Mutating a nanobody against putative paraquat-inducible protein A

An aspartate, its negative charge set just beyond a cysteine-bearing loop, was the most distinctive residue of this site. Hydrophobic side chains, further acidic residues and short stretches of helix surrounded it. The target was putative paraquat-inducible protein A from Sphingomonadaceae, possibly a single domain of it, and the binder was a nanobody. All structures and changes in binding described here were computed, and none was measured.

Target sequence: MSFPNETLDAAHRHSANHKAELERSEVCGCFFCEKAFAVKDIAEWVDDESGTALCPRCGVDAVIGSASGFPVADAKFIGAMRERWFN

Starting nanobody: QVQLQESGGGLVQAGGSLRLSCTASGRTLSNLAMGWFRQAPGKDREFVAAINWRGTITDNAGSVKGRFTISRDNAKNTVYLQMNSLKPEDTAVYYCAAVRFVYRRRPEYAYYWGQGTQVTVSS

Predicted structure:
């Protein structure tokens, strides 16, 4: 199933200023290194006013939590996100 | 406020090497990615290289891949660009920038810019 650009852009908006949403998430995904992890594994945050996670595996600020409603553990979805934002 | 200052530019013969530095002062660059861009006369500012906050992931423009290496020392609040095998087409003003890594190639999204340092490569 392909993902429209509109969906990938909407998901991207959940990659920053999202600390509360990540804390509600059962799983987080990184759309740079394509790894999944628990919110408890996130150790570093951008020093911005709203909290932006750095991926605990690769250090890129490309994290989305499952509480966003996007399929962050789905390899096809995360791969499509990588292609759109890091191609 | 953050101020970025580049250094290390100059005149070098083709095949030579230079190492650029970019040091932040004022507020700390807390957990931001850093990049290098360059601008030749009459051309748009173009992406050269970027490095994530931890220094573990880098991205290089194709034209400099294998020749330029970006690195950072967070204890010194400094990012470096090692430029080897320099060519006349590398002649430009080089700018460092603080960025989100996802927007590393997009100069319009940079948070902060340095004033630039001239690199001139002669034949």

Residues are numbered sequentially along each chain, without an antibody numbering scheme. The nanobody began with all its binding loops on the target: CDR1 beside target W45, CDR2 around target E44 and C58, and CDR3 reaching from that aspartate, D61, to target H12, W85 and F86. Each mutant was built from and compared with the current lead, the best design up to that point.

1. What I57N did, basically, was reduce predicted binding. Binder I57, in CDR2, had packed against target F32 and C58, whereas the mutant could not be placed on the target with confidence. Asparagine is similar in size but polar, and its amide probably suited this greasy patch poorly. The starting design remained the lead.

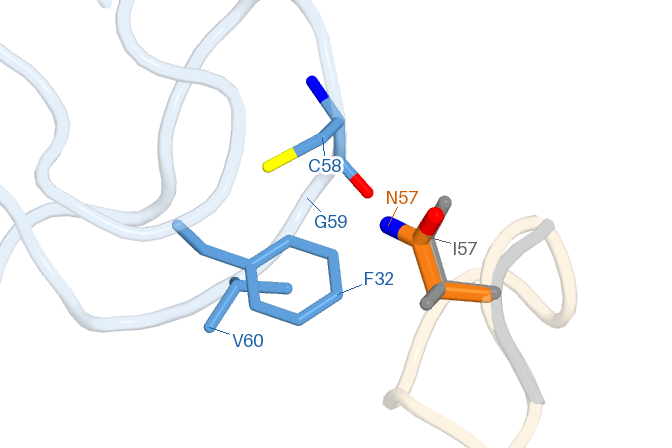
I57N on the earlier pose near target F32, C58, G59 and V60, with the old side chain gray, the new one orange and target residues blue. Only one of the repeated predictions is pictured each time, with dashes for its possible hydrogen bonds; the discussion ignores those that don't recur across predictions.

2. With S30T and I57N together, the binder was predicted to hold the target less tightly. Binder S30, in CDR1, had made no lasting contact, and I57 again gave up its place against target F32 and C58. No reliable pose emerged. Since I57N had done harm alone, it could account for this result, and neither mutation was kept.

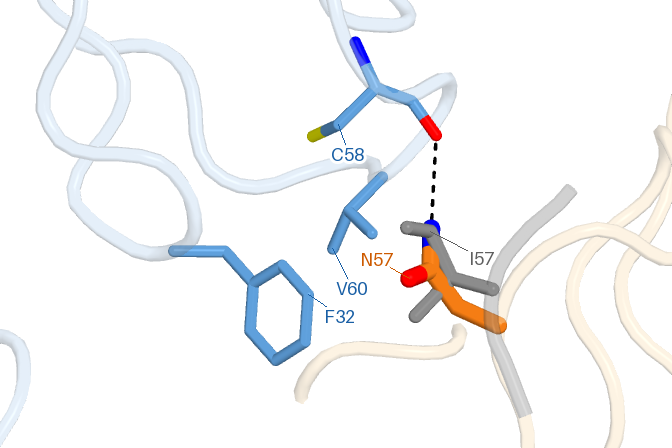
I57N beside target F32, C58 and V60.

3. Let's talk about R100F and R104Y, both in CDR3. They hurt predicted binding and were dropped. Binder R100 had formed a salt bridge with target D61 and a hydrogen bond to its backbone, while R104 had rested on target F86. Phenylalanine can replace neither polar interaction, a plausible cause, but the mutant's position was uncertain and the mutations' effects could not be separated.

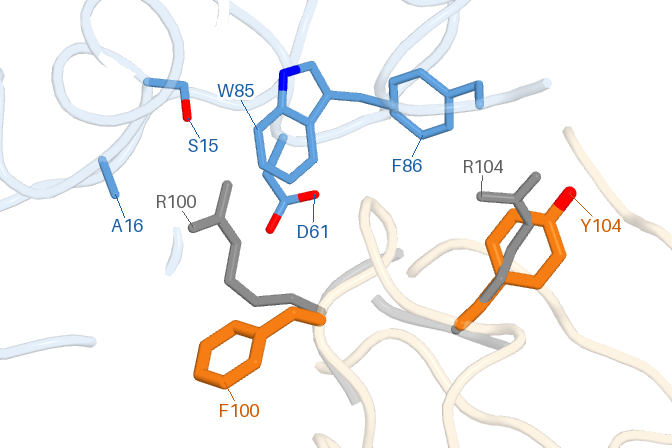
R100F and R104Y on the earlier pose, with target S15, A16, D61, W85 and F86.

4. What N52D did was weaken predicted binding, so the lead stood. The CDR2 residue N52 had hydrogen-bonded to the backbone of target C58, and the mutant had no dependable pose. Aspartate keeps the shape of asparagine but trades a hydrogen-bond donor for a negative charge, which may have been unwelcome so close to the target's backbone.

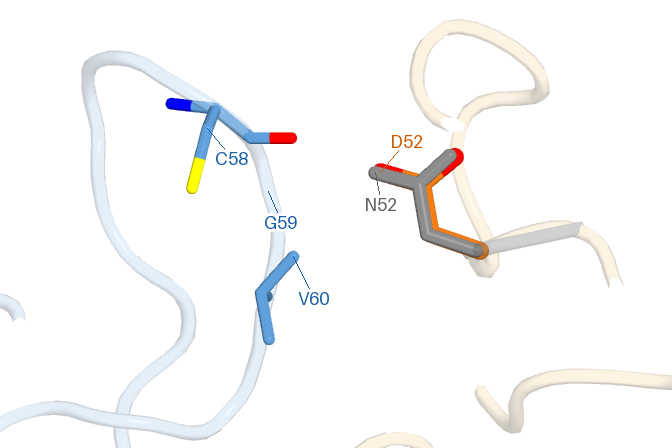
N52D on the earlier pose, with target C58, G59 and V60.

5. With I57P, the binder appeared in the prediction to bind about as tightly as before, and the lead was unchanged. Proline did not keep the packing on target F32 and C58. Binder N52 also lost its hydrogen bond to target C58, and R100 its hydrogen bond and salt bridge to target D61. These losses did not explain the even outcome, though the contrast with I57N suggested that staying nonpolar mattered more here than the packing itself.

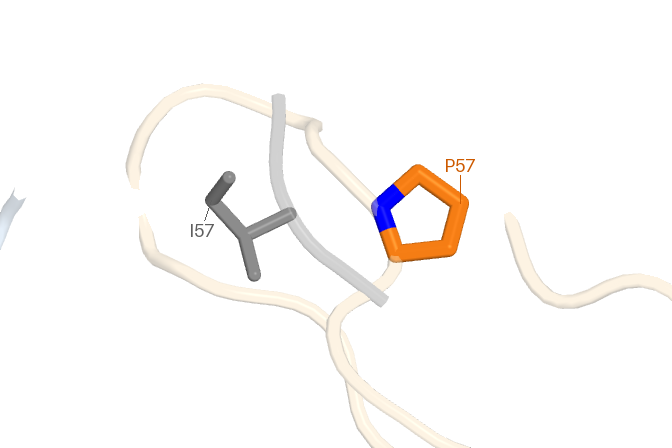
I57P with the old binder laid onto the new pose, and no target residue near enough to draw.

6. Consider R100F paired with R104F. This mutant lowered predicted binding and was set aside. The arginines' contacts with target D61 and F86 were again at stake, and again no trustworthy pose was found. Both mutants containing R100F removed the positive charge facing target D61, a reasonable suspect, but both also altered binder position 104.

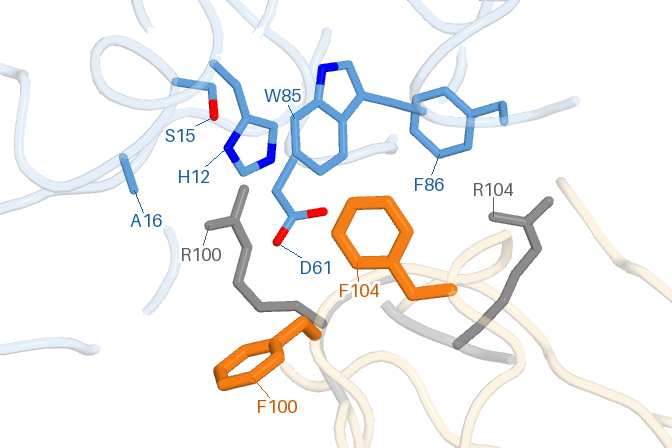
R100F and R104F on the earlier pose, with target H12, D61, W85 and F86.

7. What S30T did on its own was boost predicted binding, making it the current lead. Where serine had no steady contact, threonine brushed target W45, V46 and D47. Elsewhere, binder L32 packed on target V46, R100 packed on target A16, and the backbone of V102 hydrogen-bonded to target D61. The extra methyl group touched little, so it may have acted by adjusting how the binder sat.

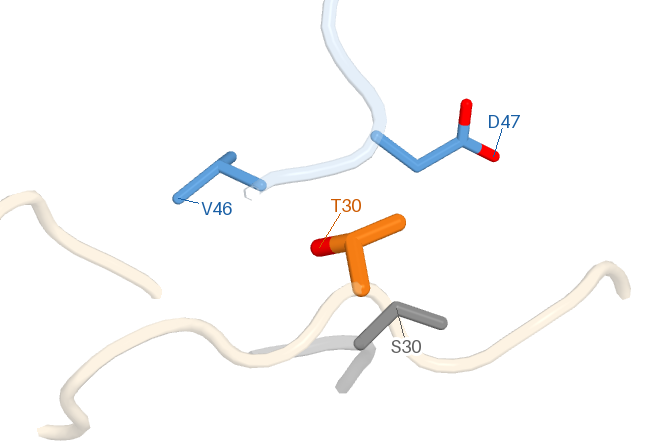
S30T beside target V46 and D47.

8. With N52R, the binder was predicted to bind far less tightly, and the mutation was discarded. In the current lead, binder N52 only grazed target C58, G59 and V60, yet arginine left the complex without a credible pose. Together with N52D, this suggested that a spot so near the target's loop tolerated neither charge, with arginine's length perhaps adding crowding.

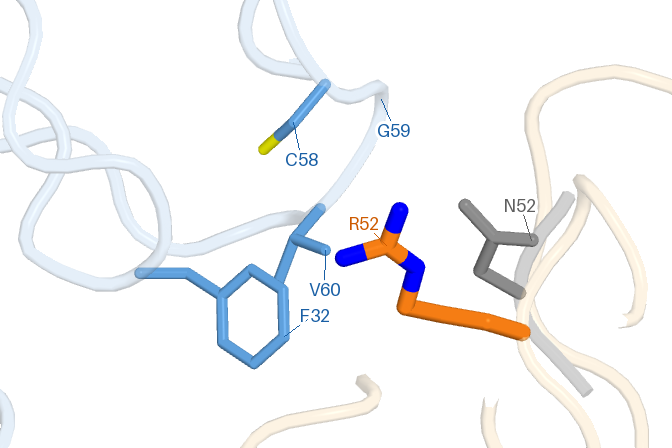
N52R beside target F32, C58, G59 and V60.

9. Let's turn to W53D in CDR2. It hurt predicted binding badly and was not kept. Binder W53 had hydrogen-bonded to target E44 and packed on target L54, while the mutant could not be docked convincingly. Aspartate removed both the donor and the broad nonpolar ring, and would presumably have repelled the glutamate.

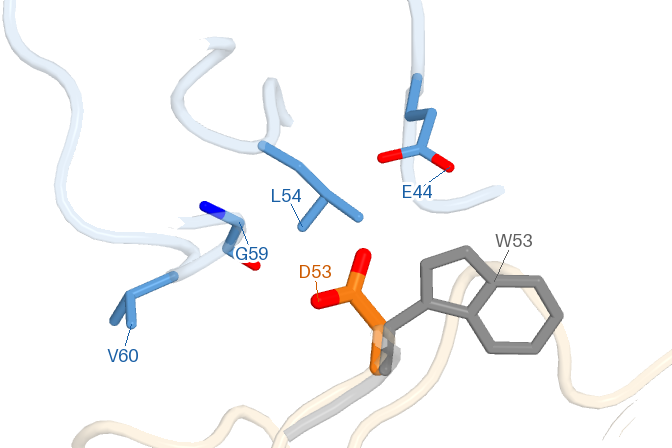
W53D on the earlier pose, with target E44, L54, G59 and V60.

10. What R104G did, basically, was reduce predicted binding, leaving the lead in place. Binder R104 had lightly touched target W85 and F86. Glycine made no steady contact, although binder I57 gained packing on target C58. So small a loss hardly explained the result; glycine may also have made CDR3 too flexible.

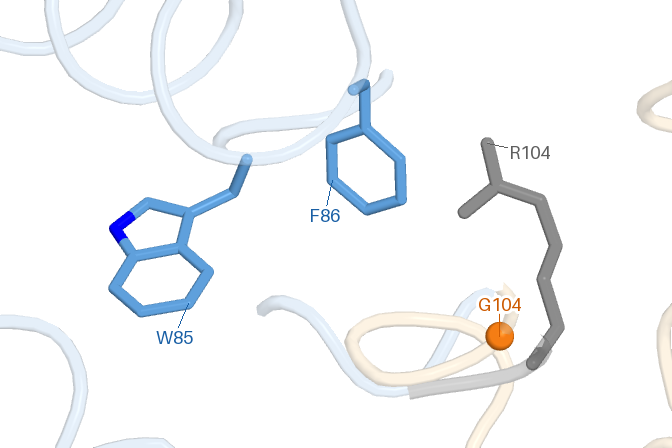
R104G beside target W85 and F86.

11. With L29H and V102S, the binder was predicted to grip more tightly, and both mutations entered the current lead. In CDR1, L29 had made no steady contact, whereas histidine packed on target D47 and hydrogen-bonded to its backbone. In CDR3, serine kept valine's packing on target F31 and F86 and its backbone bond to target D61, while adding a hydrogen bond to target H12. Binder Y103 also gained packing on target W85, and R104 bonded to that residue's backbone. Each new side chain found a polar partner, so either could have contributed.

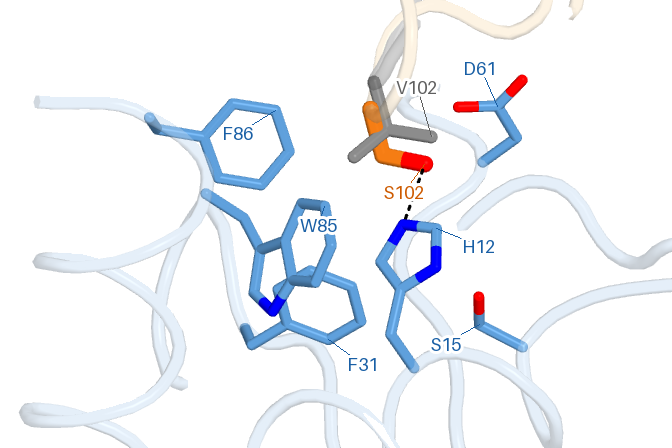
V102S among target H12, S15, F31, D61, W85 and F86.

12. Take T30V with R54E. The pair sharply weakened predicted binding and was rejected. Binder V30 packed on target D47, which threonine had only skimmed. In CDR2, R54 had formed a salt bridge with target E44 and packed on target G59; glutamate instead put a like charge beside E44. Binder R104 also lost its bond to the target W85 backbone. Repulsion was the likeliest cause, although R54E was not tested alone.

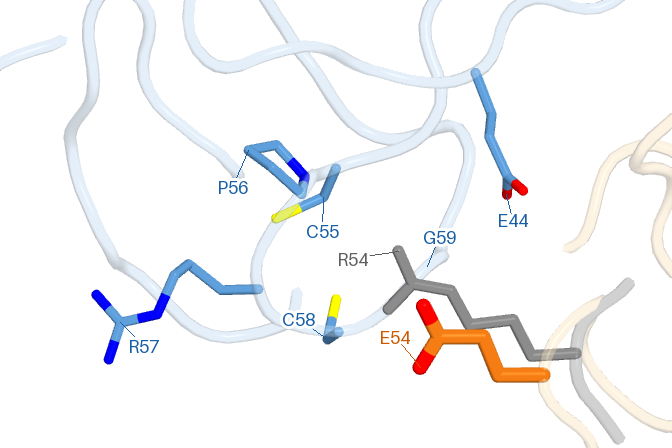
R54E with target E44 and the loop from C55 to G59.

13. What W53K and F101Y did together was lower predicted binding, so neither was retained. Binder K53 still packed on target L54 but lacked tryptophan's hydrogen bond to target E44. In CDR3, Y101 reproduced phenylalanine's packing on target V60 and F86 and its backbone bond to target D61. The visible loss pointed toward position 53, where positive charge seemed no substitute for the indole, but a cost from tyrosine's hydroxyl remained possible.

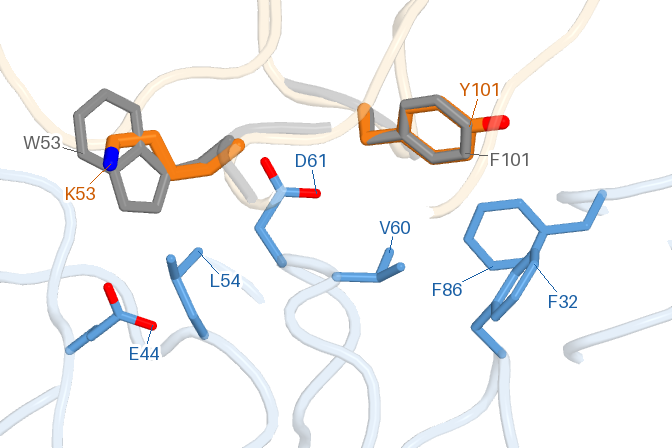
W53K and F101Y with target F32, E44, L54, V60, D61 and F86.

14. With S102F, the binder appeared in the model to bind far less tightly, and serine stayed. Binder S102 had fitted against target F31 and F86 while hydrogen-bonding to target H12 and, through its backbone, D61. Phenylalanine gave no convincing pose. A position that had accommodated valine and serine probably lacked room for a ring, however aromatic its neighbors were.

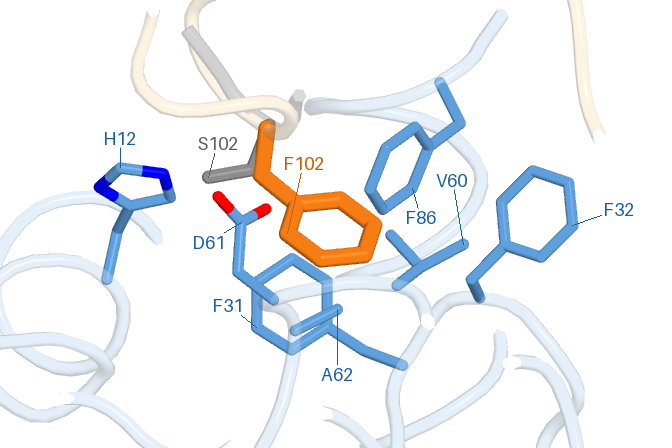
S102F on the earlier pose, with target H12, F31, V60, D61 and F86.

15. Let's talk about F101P and R106Y, both in CDR3. They did large damage to predicted binding and were abandoned. Binder F101 had packed on target V60 and F86 and used its backbone to hydrogen-bond to target D61, while R106 had just reached target W85. The mutant's placement was unreliable. Proline lacks both an aromatic ring and a backbone NH, making it the likelier culprit, though this was not isolated.

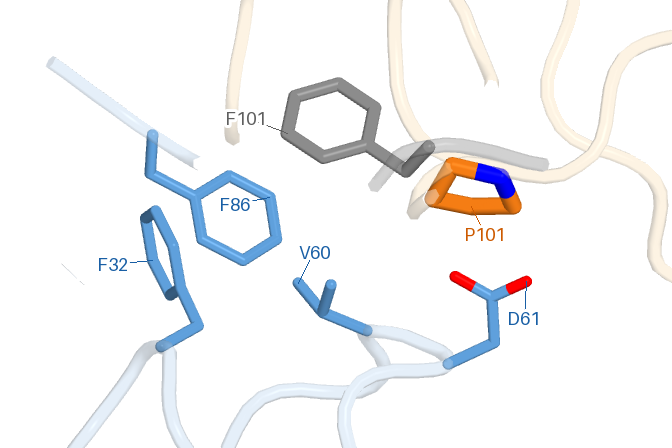
F101P beside target F32, V60, D61 and F86.

16. What T30S and R100K did, basically, was raise predicted binding, and this mutant became the current lead. Binder position 30 returned to serine, still in faint contact with target V46 and D47. In the preceding lead, R100 had hydrogen-bonded to target S15 and packed on target A16 and D61, but no longer formed its original salt bridge. Lysine kept those contacts, packed on S15, and made both a salt bridge with D61 and a hydrogen bond to its backbone. Its compact charged tip may have fitted better, although the reversion could have contributed.

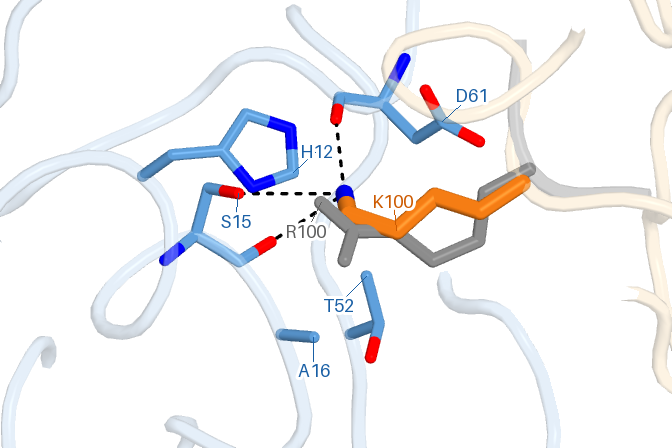
R100K among target H12, S15, A16, T52 and D61.

17. With R54V and S102T, the binder was predicted to bind much more weakly, and the lead was unchanged. Binder V54 lost arginine's salt bridge with target E44 and packing on target G59. Binder T102 still bonded to target H12 and gained packing on target W85, but lost contact with target F31 and the backbone bond to target D61. The whole pose shifted: binder W53 left target L54 for F32, V60 and F86, while binder N31 and L32 released target W45 and V46. Either mutation could have displaced it.

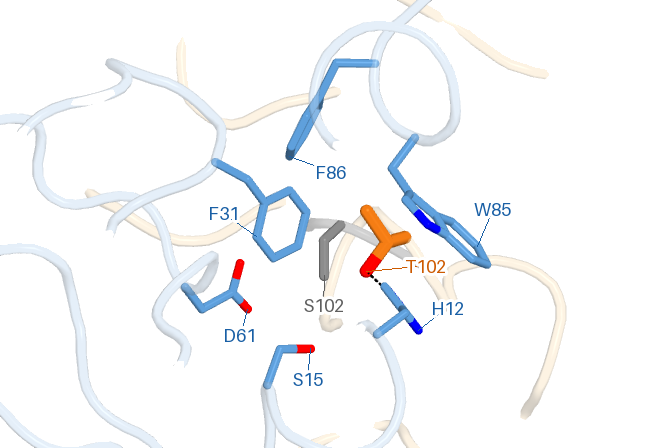
S102T among target H12, S15, F31, D61, W85 and F86.

18. Consider Y103S in CDR3. It helped predicted binding and was carried forward. Binder Y103 had hydrogen-bonded to target H12 and packed on H12 and W85, which serine scarcely reached. However, binder K100 now packed on H12, and S102 gave up its own packing there while gaining a hydrogen bond to target D61. Binder S30 also formed a backbone-to-backbone bond with target D47. Removing the large ring seemingly let the surrounding residues settle more favorably.

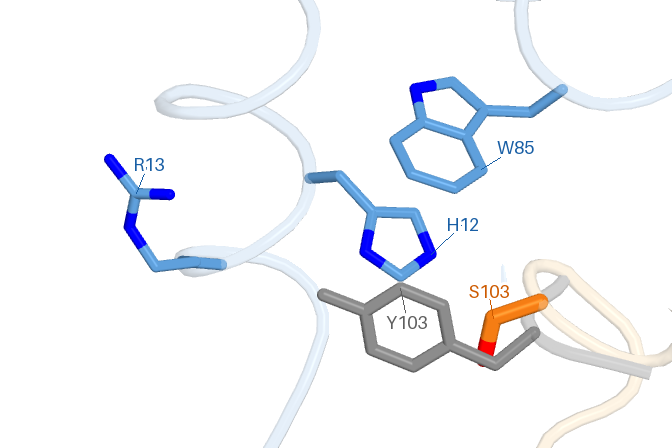
Y103S beside target H12, R13 and W85.

The Y103S mutant was the best design overall, with a confidently modelled interface and far better predicted binding than the start. It carried L29H, R100K, V102S and Y103S, with position 30 back at serine.

Final nanobody: QVQLQESGGGLVQAGGSLRLSCTASGRTHSNLAMGWFRQAPGKDREFVAAINWRGTITDNAGSVKGRFTISRDNAKNTVYLQMNSLKPEDTAVYYCAAVKFSSRRRPEYAYYWGQGTQVTVSS

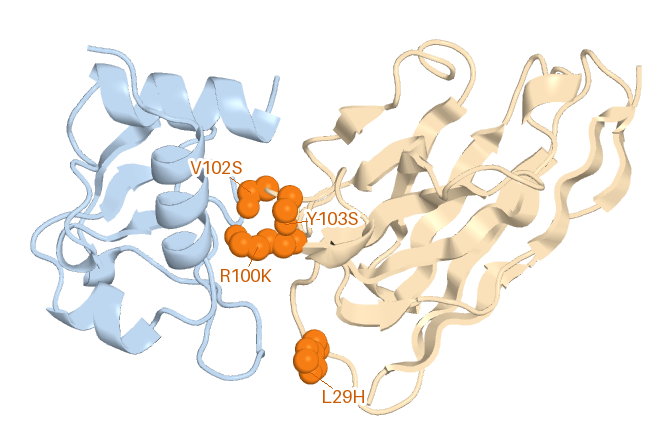
The final complex, with the target pale blue, the binder pale orange and side chains that differ from the start as orange spheres.

The predictions favored a binder organized around target D61. In CDR3, that meant lysine at position 100 reaching D61 and S15, phenylalanine at 101 covering target V60 and F86, and a small hydroxyl side chain at 102 near target H12, with the backbone of 101 and 102 also bonding to D61. Serine beat tyrosine at binder position 103, and arginine at 104 lay against target W85 and F86.

In CDR2, the predictions favored W53 and R54 as partners for target E44, with the tryptophan also covering target L54, alongside a small neutral residue at 52 and a nonpolar one at 57. CDR1 held target W45 to D47 through binder S30, N31 and L32. The case for binder H29 was weaker, since it arrived with V102S and was not among the final interface's main contacts.

The changes to avoid, by these predictions, were acidic side chains facing target E44, either charge at binder position 52, asparagine at 57, bulk at 102 and glycine at 104. Losing the positive charge at 54 or 100 and placing proline at 101 also looked unfavorable, although those were seen only in combination with other mutations.